The target is an iron-sulfur cluster biosynthesis family protein from Bacillaceae, or possibly one domain of it.

Target sequence: MNIQITKSAFSELSNRSNTFLDNYLSLKYDIDGCGCVVSGVIHLVEVELTEIEESLVLAKSNLPNVKVVYERQYEWVYDDDMLIDYESKVNSFILKSSNQIFNPRMKFIQEG

Starting nanobody binder, numbered sequentially along the chain: EVQLVESGGGLVQAGGSLRLSCVASGITISGDFMAWYRQPPGNERDWVATIDDDDTDYADSVKGRFTVSRDNAKNTLYLQMNSLEPEDTATYYCWDVTKNIWGQGTLVTVSS

The predicted pose of the binder on its target:
């Protein structure tokens, strides 16, 4: 997976977190609530990792210091070329590709 | 040799103004995400501003007082700092976020 992070998304991450450049950003596919695998919701989660577990895959980011991982078992959810953007008018991150919008209101969650 | 060199720092009284410059050599900054960060004495680096072309974002603590701009003909990034406060005392760094290249910093001291 290649992931493009827009300037507006980078700025908002920097505004919300002083630590995200030291940590990992995880795309987490959450199927909780309905139990239906094809109805999951994607969250962006800042996680502290000492190593990337086998269950996670490192995406190729356009910004070298922004480390993004996603769940190996849910690779089928995503396109090969993904974009993380931020829309200030609705205070929400957007996950999309050239083909579709995956989450127009993606939450950023800081664990810890 | 690739480098970013900040200048324009110094001692200024509260309420004063300074303009910082960041001159790039060995690379072209046109089209890159550029940022200003600052490190107050004894503290971590804090985000100040980001620019991509003419699209700018600012930390809440500097919004309305600081302006980031770029002169592509001079391969130079600027930070205009107005209405300076003692809390603005820090070493200021420019960062080419796209290429992951940091400057060495320039010290700004704001006295009351």
């Amino acid at each position: 997976m290649n992931i493009q992070i827009t300037k507006s998304a980078f700025s908002e991450l920097s505004n919300r977190s002083n630590t995200f450049l030291d940590n990992y950003l995880s795309l987490k596919y959450d199927i909780d609530g309905c139990g239906c695998v094809v109805s999951g919701v994607i969250h962006l989660v800042e996680v502290e990792l000492t190593e990337i577990e086998e269950s996670l895959v490192l995406a190729k980011s356009n910004l070298p210091n922004v480390k993004v991982v996603y769940e190996r078992q849910y690779e089928w959810v995503y396109d090969d070329d993904m974009l993380i953007d931020y829309e200030s008018k609705v205070n929400s991150f957007i996950l999309k590709s050239s083909n579709q919008i995956f989450n127009p209101r993606m939450k950023f969650i800081q664990e810890g | 040799e690739v480098q970013l060199v900040e200048s324009g720092g110094g001692l200024v009284q509260a309420g004063g103004s300074l303009r910082l410059s960041c001159v790039a050599s060995g690379i072209t900054i046109s089209g890159d995400f550029m940022a200003w960060y600052r490190q107050p004495p004894g503290n971590e680096r804090d985000w100040v501003a980001t620019i991509d072309d003419d699209d700018t974002d600012y930390a809440d603590s500097v919004k309305g007082r600081f302006t980031v701009s770029r002169d592509n003909a001079k391969n130079t990034l600027y930070l205009q700092m107005n209405s300076l406060e003692p809390e603005d005392t820090a070493t200021y760094y420019c960062w080419d976020v796209t290429k992951n290249i940091w400057g060495q910093g320039t010290l700004v001291t704001v006295s009351s």

All structures and outcomes here are a model's predictions, unverified by experiment.

## Mutant 1

Is glutamate in place of the binder's Asp57 favourable or unfavourable for binding? Strongly unfavourable, the model predicts, so the starting design remains the current lead. In CDR2, Asp57 forms a salt bridge with Lys7 and a hydrogen bond with Ser11, both on a target helix. The mutant has no reliable placement on the target. Glutamate keeps the charge, but its extra carbon may misalign these bonds.

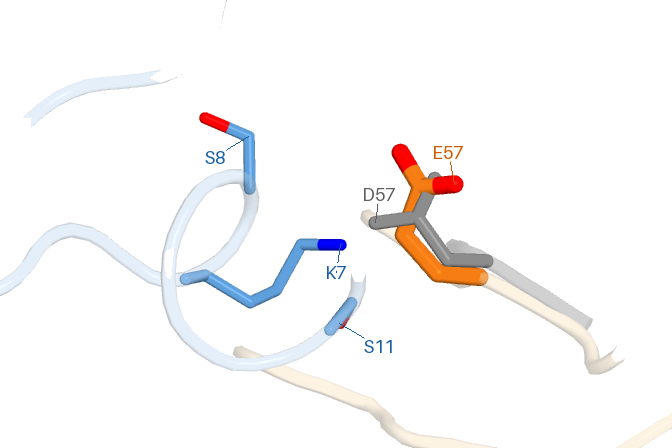
Glutamate in place of Asp57 (old side chain gray, new orange), with target Lys7, Ser8 and Ser11 in blue. Here and below, any dashes link polar atoms that lie close in one sampled model; some don't hold up in repeat predictions, and the text doesn't count them.

## Mutant 2

Would you expect proline in place of the binder's Asp57 to loosen its hold? Yes, the predicted hold loosens, and the lead stands. Proline cannot reproduce the side-chain bonds to target Lys7 and Ser11, and its ring restricts the backbone. Either could explain why the modelled complex becomes uncertain.

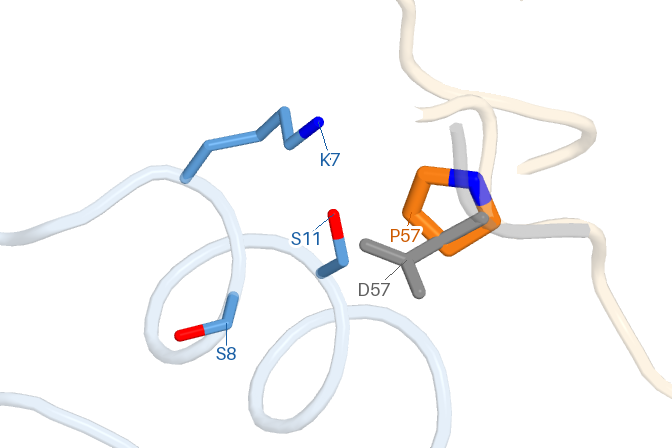
Proline in place of Asp57, with target Lys7, Ser8 and Ser11.

## Mutant 3

What is the net effect of isoleucine in place of the binder's Asp55? A large net loss in predicted binding. This CDR2 aspartate rests against target Lys7 and forms a second salt bridge with it, whereas the mutant finds no convincing fit. Losing the charge may matter, as may putting a bulky, branched hydrocarbon in this loop.

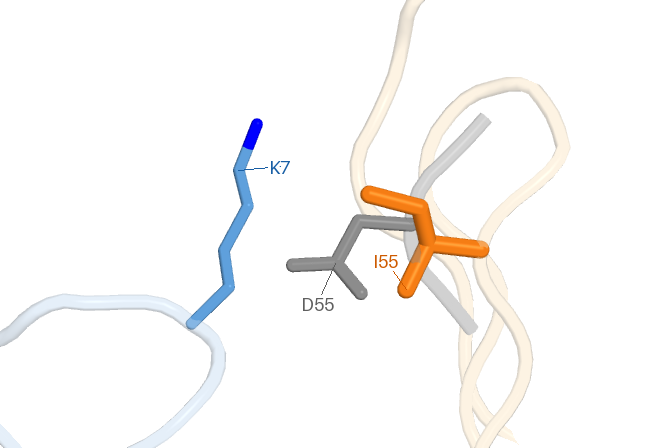
Isoleucine in place of Asp55, with target Lys7.

## Mutant 4

What is glutamate in place of the binder's Thr98 likely to do to binding? Likely diminish it greatly. Thr98, in CDR3, only grazes the target loop at Asn62, Leu63 and Pro64, yet the mutant cannot be docked with confidence. Such light contacts explain little, though a longer, charged side chain may sit poorly beside the nonpolar leucine and proline.

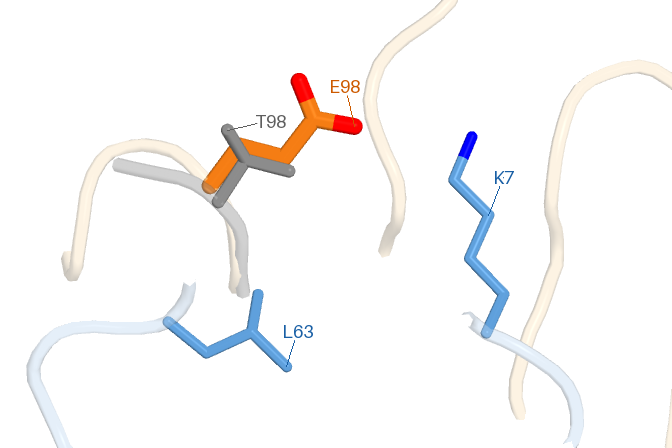
Glutamate in place of Thr98, with target Lys7 and Leu63.

## Mutant 5

Is isoleucine in place of the binder's Asn100 positive, negative or null for affinity? Strongly negative, most likely. From CDR3, Asn100 lies against target Pro64 and hydrogen-bonds to target Asn65. Isoleucine's side chain cannot make that bond, which may be why the model no longer settles on a binding arrangement.

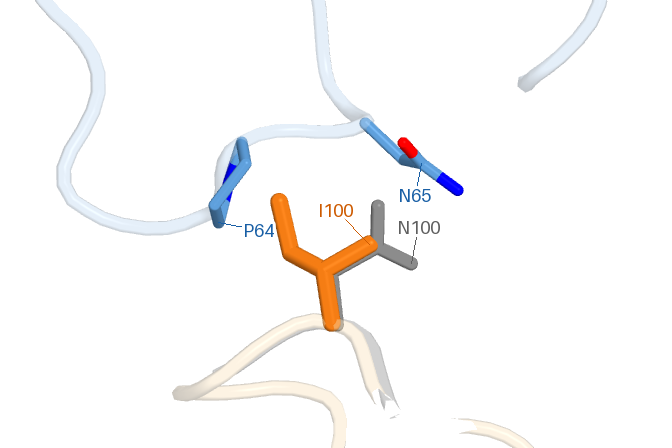
Isoleucine in place of Asn100, laid onto the lead's pose, with target Pro64 and Asn65.

## Mutant 6

Which way does arginine in place of the binder's Asp57 shift affinity? Downward; affinity likely drops. Aspartate's links to target Lys7 and Ser11 give way to an uncertain complex. Arginine brings a long, positive side chain to a spot beside a positive lysine, so repulsion plausibly replaces attraction.

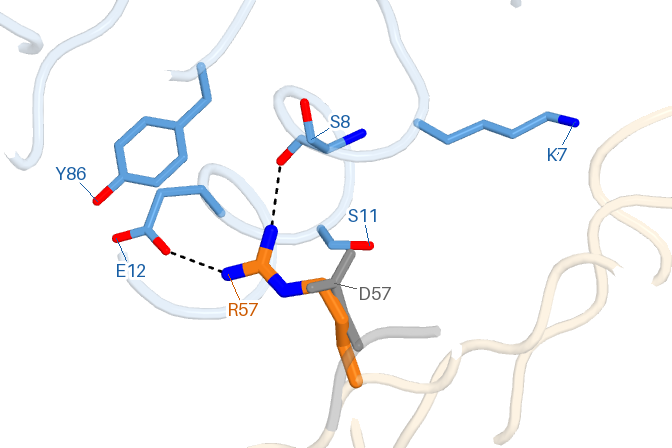
Arginine in place of Asp57, with target Lys7, Ser8, Ser11, Glu12 and Tyr86.

## Mutant 7

Does leucine in place of the binder's Asp55 favour or disfavour binding? It strongly disfavours predicted binding. As with isoleucine, the salt bridge to target Lys7 becomes impossible and no dependable fit emerges. The two side chains branch at different points, so their shared bulk and nonpolar character seem likelier causes than exact shape.

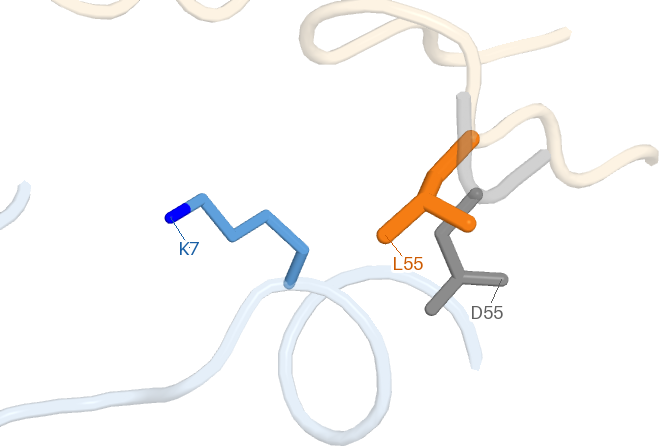
Leucine in place of Asp55, with target Lys7.

## Mutant 8

Would glutamate in place of the binder's Phe33 loosen its grip? Yes, the computed grip loosens sharply. Phe33, in CDR1, covers target Thr6, Lys7 and Leu63, while the mutant's position is left unresolved. An acid near lysine can look attractive, but this spot probably needs nonpolar contact with the leucine and the lysine's carbon chain.

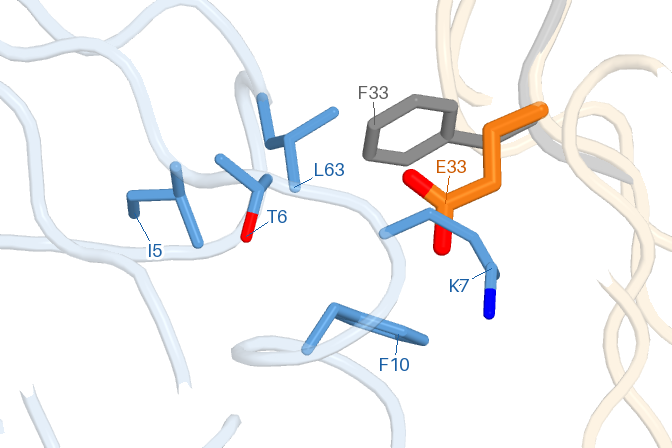
Glutamate in place of Phe33, laid onto the lead's pose, with target Thr6, Lys7, Phe10 and Leu63.

## Mutant 9

What is the net result of arginine in place of the binder's Asp52? A heavy loss in modelled binding. Asp52, another CDR2 acid, touches target Lys7 without forming a salt bridge. The mutant yields no trustworthy complex, perhaps because a large positive group disrupts the acidic surroundings that suit the lysine.

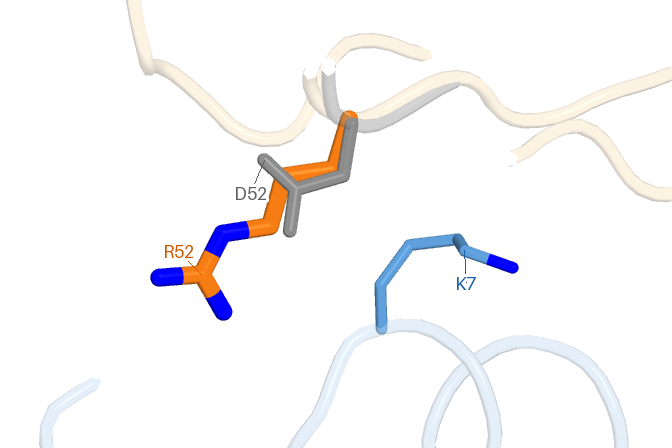
Arginine in place of Asp52, laid onto the lead's pose, with target Lys7.

## Mutant 10

What will serine in place of the binder's Val97 probably do to binding? Probably weaken it severely. In CDR3, Val97 nestles against target Phe10 and Leu63, a hydrophobic patch where helix meets loop. Serine is smaller and polar, so it presumably covers this patch poorly, and the model cannot place the mutant securely.

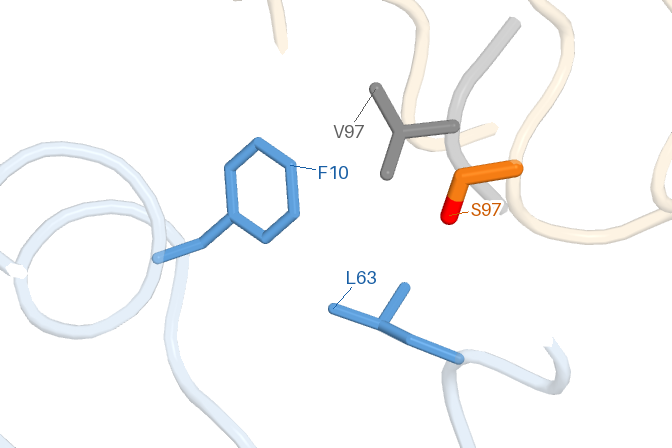
Serine in place of Val97, with target Phe10 and Leu63.

## Mutant 11

How would you rate glycine in place of the binder's Asp57 for affinity? Very negative, most likely. With no side chain, glycine offers nothing to replace aspartate's bonds to target Lys7 and Ser11, and the docking becomes doubtful. Extra backbone flexibility may add to the cost.

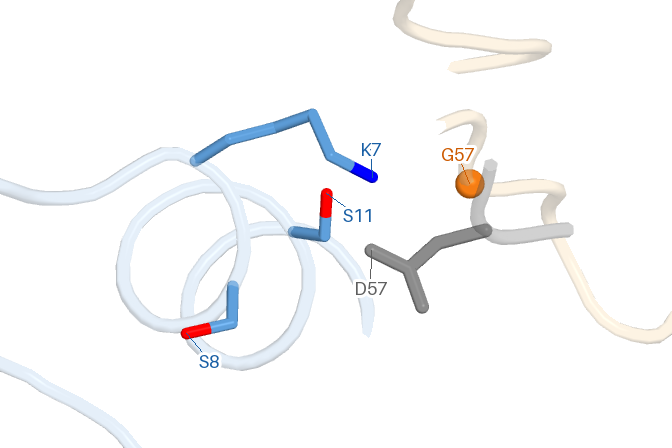
Glycine in place of Asp57, with target Lys7, Ser8 and Ser11.

## Mutant 12

In which direction does proline in place of the binder's Phe33 move affinity? Downward; affinity likely falls steeply. Phenylalanine reaches target Thr6, Lys7 and Leu63, but no clear binding mode appears with proline. Although nonpolar, proline is short and could distort the backbone, suggesting that hydrophobicity alone is insufficient here.

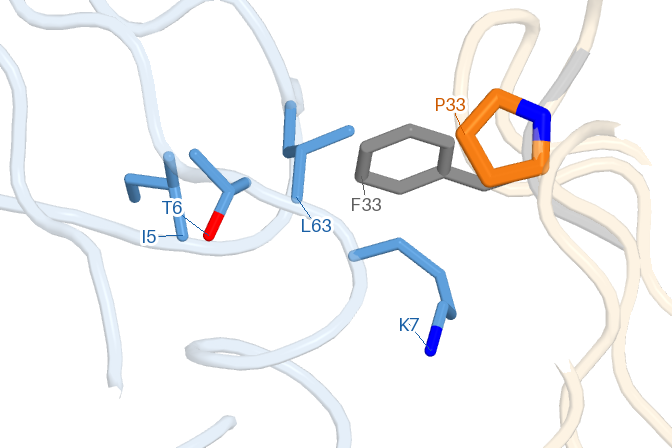
Proline in place of Phe33, laid onto the lead's pose, with target Ile5, Thr6, Lys7 and Leu63.

## Mutant 13

Is alanine in place of the binder's Asp57 favourable or unfavourable? Unfavourable for predicted binding. A methyl group cannot bond to target Lys7 or Ser11, and the fit is again uncertain. Every replacement here falls short, pointing to a need for both aspartate's charge and its length. The contacts do not explain why glutamate and glycine fare worst.

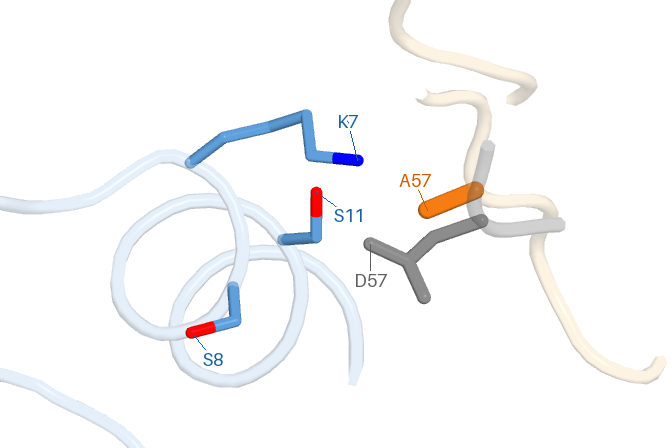
Alanine in place of Asp57, with target Lys7, Ser8 and Ser11.

## Mutant 14

Would you expect glutamate in place of the binder's Asp52 to loosen its hold? No, the predicted hold tightens, and this mutant becomes the current lead. Like aspartate, Glu52 lies against target Lys7, with no new salt bridge. Meanwhile, binder Phe33 trades its contact with target Thr6 for one with Phe10. Unlike arginine, glutamate preserves the negative charge, and its added length may let the interface settle better.

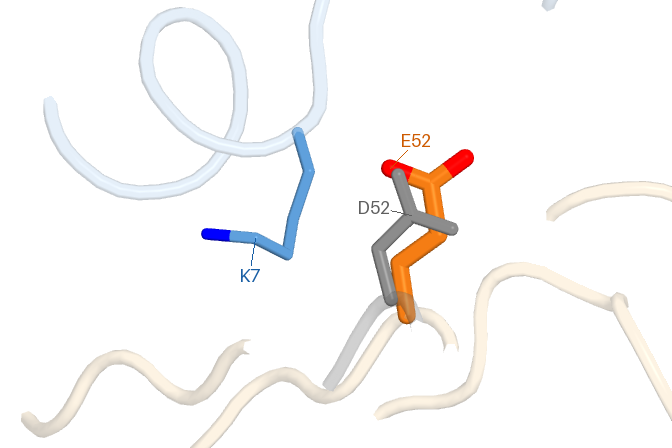
Glutamate in place of Asp52, with target Lys7.

## Mutant 15

What is the net effect of leucine in place of the binder's Trp95? A net gain in predicted binding, so Leu95 joins Glu52 in the lead. This CDR3 tryptophan presses on target Phe10, Leu21 and Asn65, whereas leucine merely brushes Asn65. Binder Asn100 now packs against Asn65, and binder Phe33 switches back from target Phe10 to Thr6. The lost contacts do not explain a gain, but removing the large ring may let neighbours seat more comfortably.

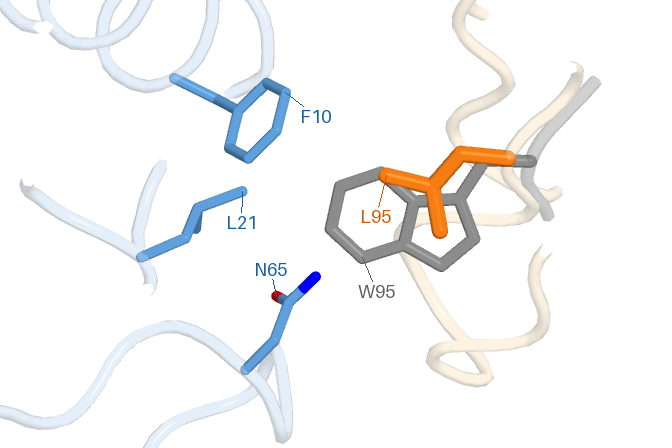
Leucine in place of Trp95, with target Phe10, Leu21 and Asn65.

## Mutant 16

What is tyrosine in place of the binder's Val97 likely to do to binding? Likely reduce it drastically, leaving the lead unchanged. Valine fits against target Phe10 and Leu63, while tyrosine produces no credible complex, perhaps through crowding. Together with the serine result, this suggests a space suited to a compact hydrophobic residue.

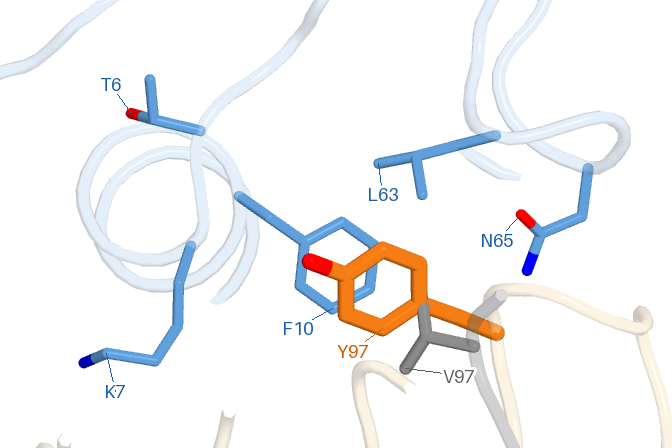
Tyrosine in place of Val97, with target Thr6, Lys7, Phe10, Leu63 and Asn65.

## Mutant 17

Is leucine in place of the binder's Phe33 positive, negative or null for affinity? Positive, most likely, and the lead now carries Leu33, Glu52 and Leu95. Leucine keeps the contacts with target Lys7 and Leu63 and exchanges Thr6 for Phe10. Less polar than glutamate and longer than proline, it may fit this hydrophobic patch more neatly than a rigid aromatic ring.

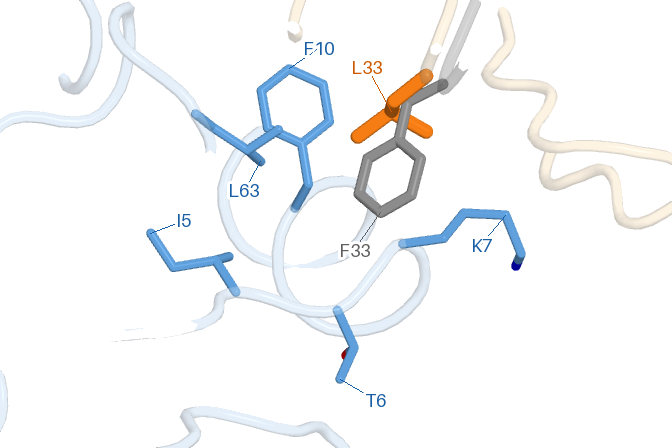
Leucine in place of Phe33, with target Thr6, Lys7, Phe10 and Leu63.

## Mutant 18

Which way does glycine in place of the binder's Asp55 shift affinity? Neither way; affinity is likely about the same, and the lead keeps aspartate. In this lead, Asp55 touches target Lys7 but no longer forms a salt bridge, and glycine only skims the lysine. The charge seems dispensable here. Isoleucine and leucine may therefore have suffered from their nonpolar bulk, although they were tried when the bridge was present.

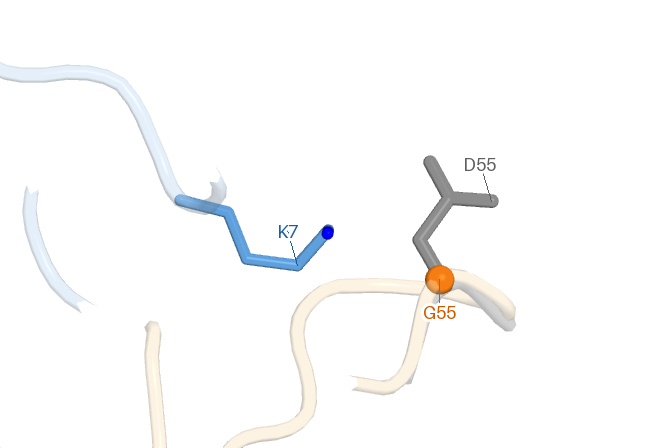
Glycine in place of Asp55, with target Lys7.

## Mutant 19

Is valine in place of the binder's Thr56 favourable or unfavourable for binding? Neither; it looks neutral in the model and is not retained. Thr56, in CDR2, has only marginal contact with target Lys7, and the similarly sized valine has no consistent target contact. The hydroxyl apparently contributes little.

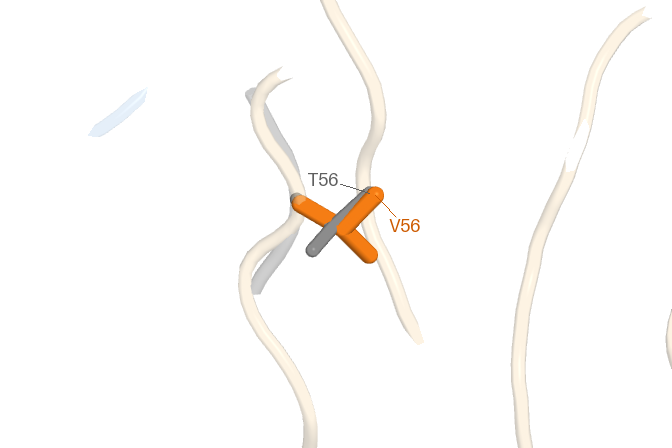
Valine in place of Thr56, with no target residue close enough to be drawn.

## What the target wants

The best design is mutant 17, combining Leu33, Glu52 and Leu95. It has a confidently modelled interface and is predicted to bind far better than the start.

Final sequence: EVQLVESGGGLVQAGGSLRLSCVASGITISGDLMAWYRQPPGNERDWVATIEDDDTDYADSVKGRFTVSRDNAKNTLYLQMNSLEPEDTATYYCLDVTKNIWGQGTLVTVSS

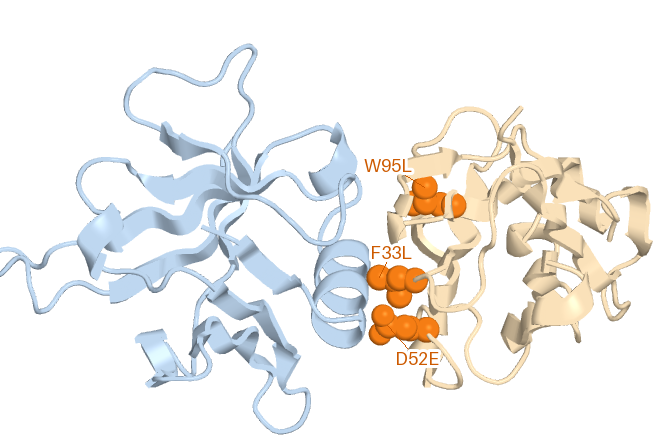
The final complex, with target pale blue, binder pale orange and mutated side chains as orange spheres.

The predictions favour acidic surroundings for target Lys7. Binder position 57 needs aspartate, which also bonds to target Ser11, while position 52 prefers glutamate. Arginine is disfavoured at both. Position 55 tolerates glycine in the final design, but bulky hydrocarbons there are best avoided.

Against target Phe10 and Leu63, the model favours moderately sized aliphatic side chains: binder Leu33 and Val97. It disfavours glutamate or proline at 33 and serine or tyrosine at 97. Nearby, leucine suits binder position 95 better than tryptophan despite touching less. Along the target loop, the predictions support keeping binder Asn100 for its hydrogen bond to Asn65, and avoiding glutamate at binder position 98.

Other contacts complete the modelled interface, though no mutation tests them. The binder's framework Trp47 lies on target Ser11, Ser14 and Asn15, while binder Tyr37, Asp46 and Thr50 hydrogen-bond to target Ser14, Asn18 and Ser11, respectively.